Target, a NUDIX domain-containing protein from Phycisphaerae: MGQHIEVIARALIEHQGRVLLCRSVEHGYAYLPGGHVEFGESAGQAVARELEEEAGVAARVGEPVLFHECRFVQRGKPRHELSVLFHVELEDSEAPVRSREAHIAFDWITLADLPRVDLRPAGIIDWLRQPSSSRASWLSTDER

Starting design, a 72-residue minibinder: SEEEEREALIRRMFSALRRRRAAAKSPEERAALLALIRRLSPIVDQLPNSFFSALISALENNPGFKVKRPPN

A model of the two together, with the target as the first chain:
């Protein structure tokens, strides 16, 4: 069985001291919006596509702000992800973000509350709580 | 060709990393960038062109690009 590095594109959506997170309705954990980059699209295009698919929202995808390598174990299987996190602005940040998929909910979470959220991968929490001028551009974490 | 385009992207990514390392003033920054170069080299065959393009953009357009916890 071959092991592969998964490349994930994710959105950093911040508004008025809050960050937009997805939550697994069944399992309760949170994660940054996004998904796998598909063949033939840019990482930024993947972010825009996932936001339209999951929430029906239009967004301006800005620059990549973090490259996050994370190694972890999920249900007994080793995983290795490289996530590219983009600055993203929603066309309308005042409107509620309603999921188009029953298994996903969207929540605006304050930076102060982030440590109390089961955000995965957990290594991103401290990064999110730093001022943007202090944030690293490449982060490697090992959560195995 | 697609193969030539991919090779050019990989070459451009490593060139951008090496230029950033050469310009770095602190020993810690230079070491982190070298560790990143060494981390990426054995895995490039597993990564899509979209990853190389994103990293090149960040390296060329973000003068504050920082590496934290050097790759293993």

The site centered on a nonpolar patch of the target's β-strands, comprising V7, F67, L82, V84 and W138, with I5 on an adjoining loop and the charged E63, E69 and R71 nearby. The binder met it with its second and third helices, the loop between them and an extended C-terminal tail.

All structures and outcomes were computed, and none was tested by experiment. Each variant was built on and compared with the reference, the best design up to that point.

## Variant 1: R69S/P71D

R69S/P71D scored above the starting design and became the reference. In the binder's tail, R69 had grazed target S140 and T141, and P71 had grazed target W138 and S140. Neither replacement made a steady contact, so the interface did not explain the gain, and neither mutation could be credited alone.

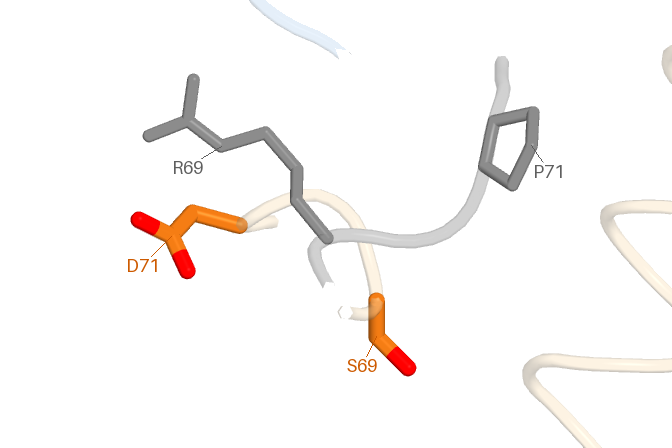
R69S/P71D with the old binder overlaid on the new pose, old side chains gray and new ones orange; target residues, blue in the close-ups, are too distant to appear here. Throughout, dashed lines are the polar contacts of just the one model drawn; only those that persist from model to model count as bonds in the text.

## Variant 2: L47Q

L47Q ranked far worse. Binder L47, in the loop between helices 2 and 3, had rested against target L82, and with glutamine there the model found no reliable binding mode. A polar amide probably suited these nonpolar surroundings poorly, whether at the interface or within the binder's own fold.

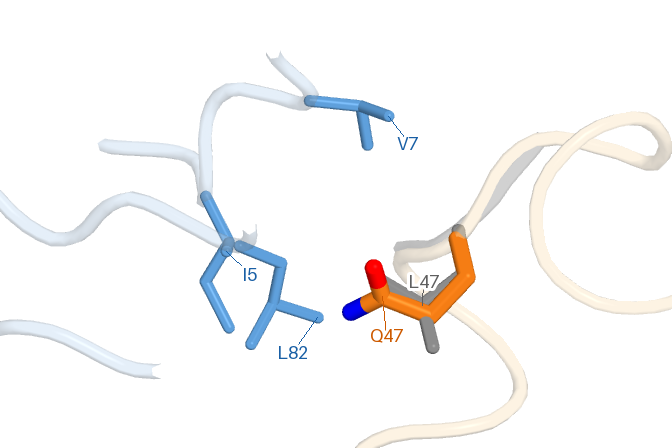
L47Q with target I5, V7 and L82.

## Variant 3: L55A/K66N

L55A/K66N was predicted to be strongly deleterious, and the complex could not be modelled with confidence. Binder L55 in helix 3 had covered target F67, while K66 in the tail had paired its backbone with target S137 and W138 and hydrogen-bonded to the backbone of S133. Shortening the leucine may have left the aromatic ring poorly covered, although a contribution from the asparagine could not be excluded.

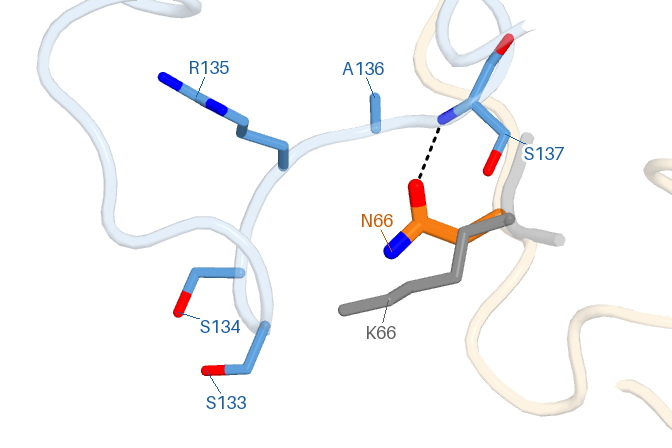
K66N beside target residues S133 to S137.

## Variant 4: F51L

F51L made binding much less likely, by the model. From helix 3, binder F51 had reached target V7, F67, L82, V84 and W138. Leucine retained only F67 and L82, and binder L47 also lost touch with target L82. Because this mutation was made alone, it suggested that hydrophobicity was insufficient here and that the broad aromatic ring was needed to span the patch.

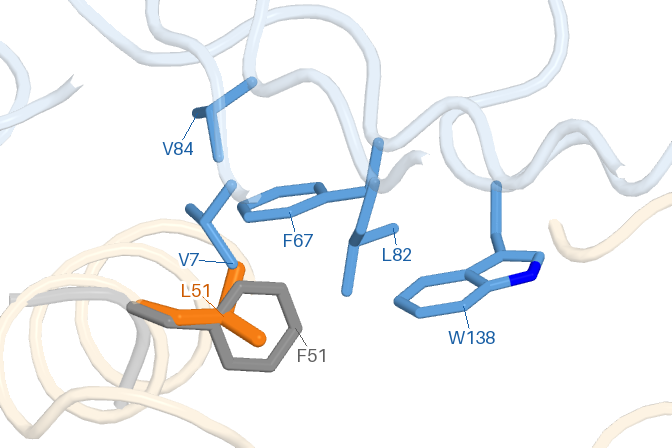
F51L among target V7, F67, L82, V84 and W138.

## Variant 5: A54R/V67F

A54R/V67F scored far below the reference and yielded no dependable pose. Binder A54 in helix 3 had sat against target F67, and binder V67 in the tail against target W138. Both replacements were much bulkier, and arginine also brought a charge to a nonpolar surface. Crowding at either position was a plausible cause.

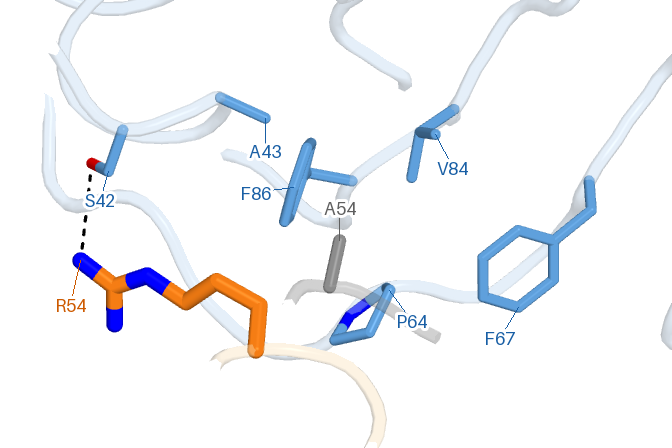
A54R with target S42, A43, P64, F67, V84 and F86.

## Variant 6: S50M/F65Y

S50M/F65Y was expected to hurt considerably, leaving the binder's placement uncertain. Binder S50 in helix 3 had lain against target S42, and F65 in the tail against target F67 and S137. Methionine may have been too long for the first position, or the tyrosine hydroxyl poorly accommodated at the second.

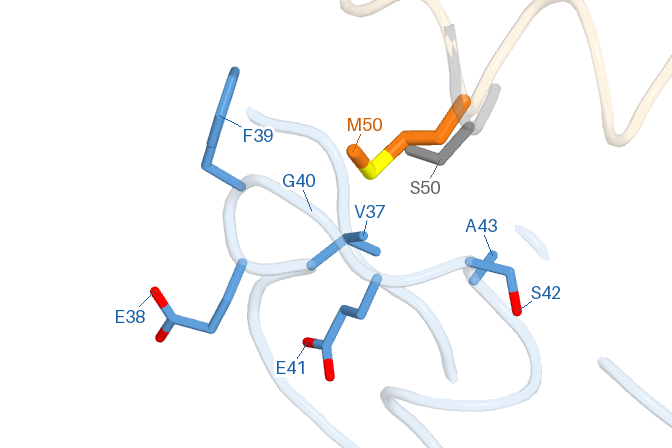
S50M beside target residues V37 to A43.

## Variant 7: R39H/P42G

R39H/P42G ranked better and was adopted as the reference. Binder R39 in helix 2 had formed a salt bridge with target E69 and a hydrogen bond with target H80, but its positive charge lay close to target R71. Histidine packed against E69 and hydrogen-bonded to it, and being largely neutral it may have relieved that repulsion.

Binder position 42 made no steady contact as proline or glycine, though removing a proline from the helix could also have mattered. The gain came despite the loss of contact between binder L47 and target L82.

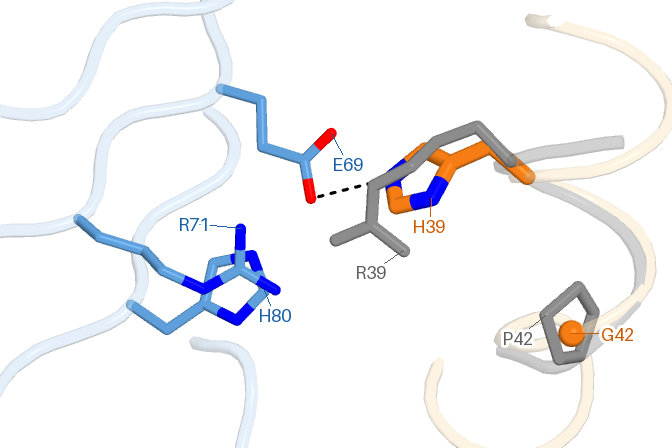
R39H/P42G with target E69, R71 and H80.

## Variant 8: E2N/S57N

E2N/S57N was predicted to be deleterious. Binder position 2, in helix 1, had no steady target contact before or after. In helix 3, N57 preserved the serine's hydrogen bond to target E63 and added packing against target P64, while binder L47 and K68 gained contacts with target L82 and A136, respectively. These additions offered no explanation for the decline.

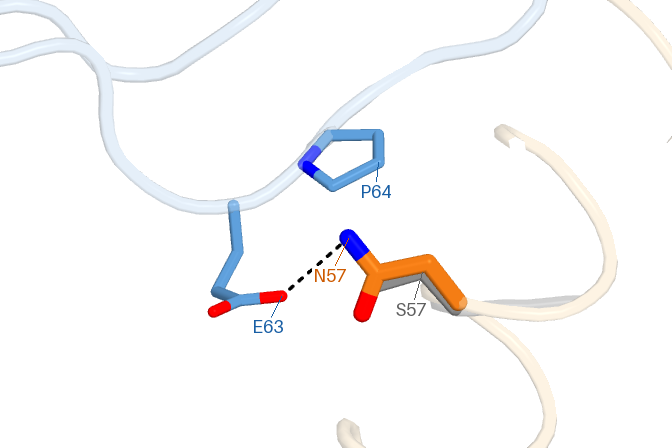
S57N with target E63 and P64.

## Variant 9: P70V

P70V scored above the reference and replaced it. Valine, like proline, only brushed target S140. However, neighboring binder S69 now hydrogen-bonded to the S140 backbone, extending the tail's pairing with the target strand. Binder L55 also gained contact with target W138 as binder L40 lost its packing there. Removing the proline ring probably freed the tail to lie along the strand, an effect on backbone shape more than on side-chain packing.

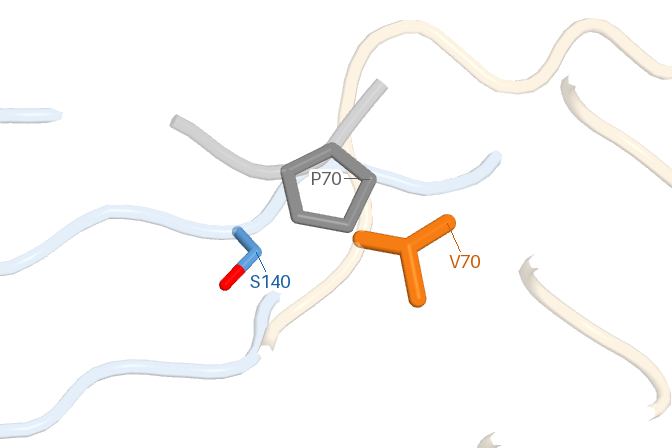
P70V next to target S140.

## Variant 10: A54G/N62H

A54G/N62H ranked far worse. Where binder A54 had packed against target F67, glycine only skimmed F67 and P64. Binder N62, in the loop after helix 3, had hydrogen-bonded to target S137, whereas histidine leaned on target E63. Binder A58 lost target P64, F65 lost target F67, and S69 lost its backbone pairing with target S140.

New packing by binder L40 and L47 did not compensate. Glycine may have loosened helix 3, but the lost hydrogen bond was also a candidate.

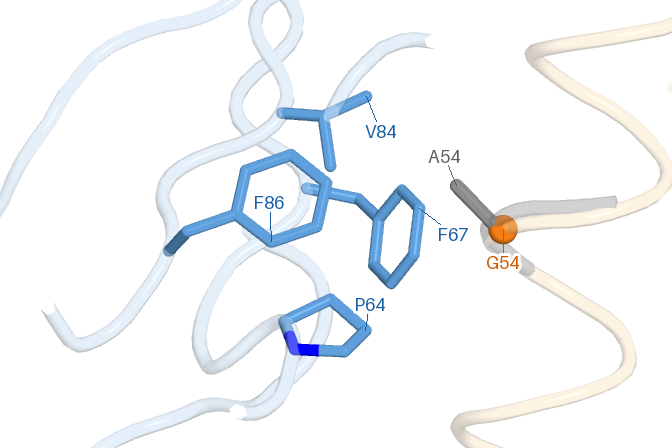
A54G with target P64, F67, V84 and F86.

## Variant 11: L40N/V67S

With L40N/V67S, predicted binding became much less likely and no credible pose emerged. Binder V67 had packed against target W138, which L40 in helix 2 touched only lightly. Both mutations put polar groups near the tryptophan and may have stripped its nonpolar cover. Valine had now been replaced by both a larger and a smaller residue with poor results, though never alone.

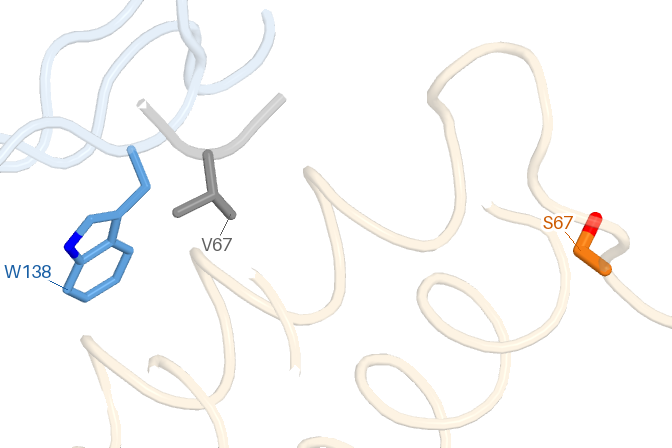
V67S and target W138, with the variant overlaid on the earlier design's pose.

## Variant 12: L36I/K66Q

L36I/K66Q was expected to hurt badly. In helix 2, I36 still contacted target W138 as the leucine had, but the pose shifted. Binder Q66 kept a hydrogen bond from its backbone to target S137 while losing the backbone pairing with S137 and W138. Binder K68 also left target L139, and S69 no longer paired with target S140. Disrupted tail pairing probably accounted for the drop, although either mutation could have caused it.

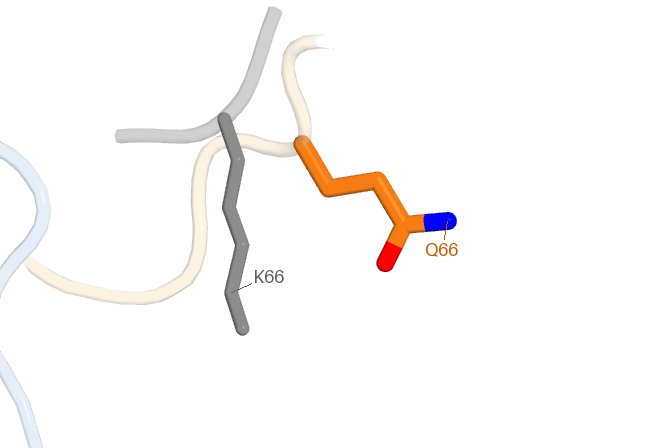
K66Q with the old binder overlaid on the new pose, and no target residue near enough to be drawn.

## Variant 13: A58D/K66R

A58D/K66R scored below the reference. Binder R66 retained the lysine's backbone bonds, and D58 in helix 3 touched target P64 and F67 as alanine had. Elsewhere, binder L55 lost target W138 and F65 lost target F67, while pairing with target S140 passed from binder S69 to K68. A carboxylate against nonpolar residues was a likely cost, although it was not tested separately.

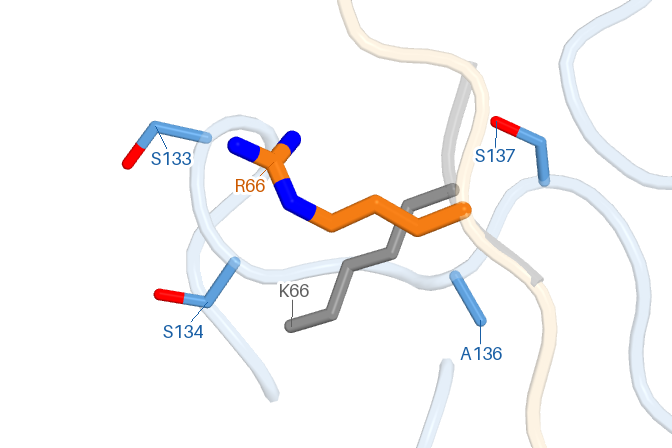
K66R with target S133, S134, A136 and S137.

## Variant 14: L40V/K66S

L40V/K66S was predicted to be neutral, and the reference was retained. Binder V40 remained at the fringe of target W138, and S66 kept the backbone bonds to target S137 and W138. Position 66 therefore seemed to act mainly through its main chain, without requiring a long or positive side chain.

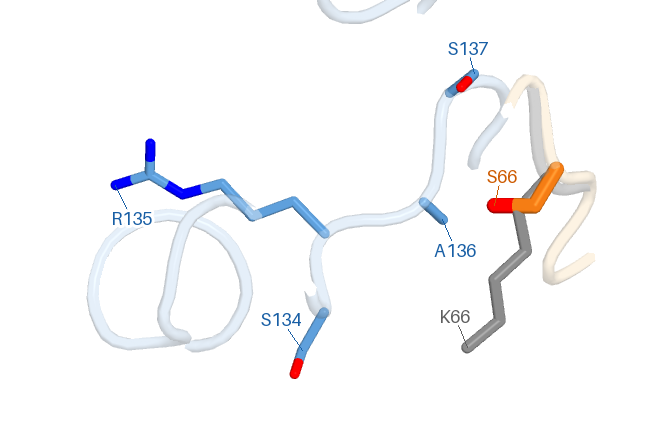
K66S beside target residues S134 to S137.

## Variant 15: H39Q/A58S

H39Q/A58S ranked worse. Binder Q39 still hydrogen-bonded to target E69 but lacked the histidine's packing, and S58 kept target F67 while losing P64. In the tail, bonding to the backbone of target S140 moved from binder S69 to K68 and V70. Reduced packing at either mutated position may have been responsible.

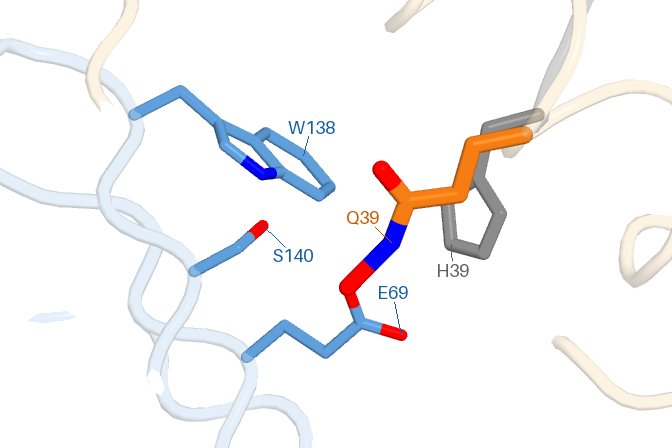
H39Q with target E69, W138 and S140.

## Variant 16: I43E/F65L

I43E/F65L was predicted to be highly deleterious, and the model could not settle on a pose. Binder I43 in helix 2 had covered target I5, and F65 had contacted target F67 and S137. Glutamate placed a charge against an aliphatic side chain, while leucine removed an aromatic ring. Either could have undermined the interface.

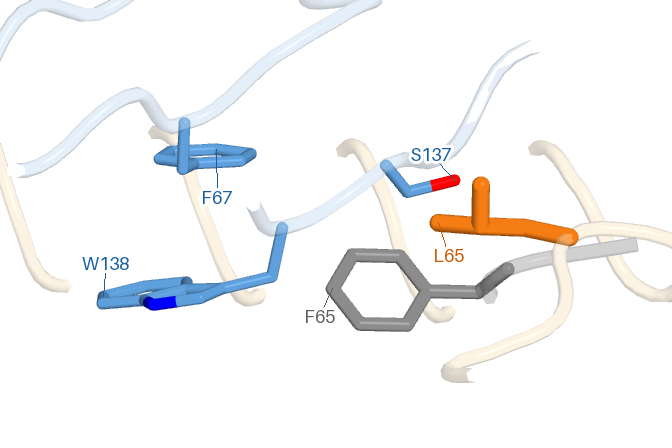
F65L with target F67, S137 and W138, the variant overlaid on the earlier design's pose.

## Final design and target preferences

The best design was variant 9, carrying R39H/P42G/R69S/P70V/P71D: SEEEEREALIRRMFSALRRRRAAAKSPEERAALLALIRHLSGIVDQLPNSFFSALISALENNPGFKVKSVDN

It ranked far better than the starting design, and its interface was predicted with confidence. In this complex, binder D71 formed a salt bridge with target R71, although it also lay near the like-charged target E69.

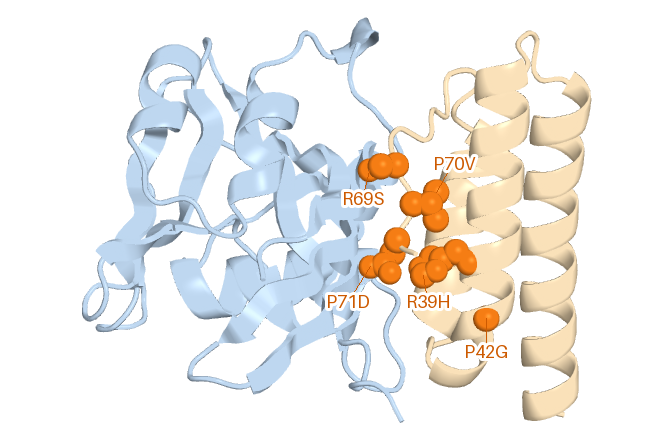
The whole final complex, with the target pale blue, the binder pale orange and side chains that differ from the start as orange spheres.

The predictions favored a closely fitted nonpolar core. The clearest evidence, from single mutations, was for a broad aromatic ring at binder position 51 and for leucine over a polar residue at 47. Paired mutations supported keeping binder I43 against target I5, L36 and V67 against target W138, and L55 and F65 against target F67. They also supported small side chains at binder 50, 54 and 58, with alanine preferred at the last two.

Around this core, the predictions favored a tail whose backbone paired with target S137, W138 and S140, with valine over proline at binder 70 and some latitude at 66. Histidine at binder 39 appeared to suit the adjacent opposite charges of target E69 and R71, while binder S57 and N62 supplied hydrogen bonds to target E63 and S137, respectively. The changes to avoid, by the model, were polar or charged groups on the nonpolar patch, added bulk or lost packing at close contacts, and anything that pulled the tail off the target strand.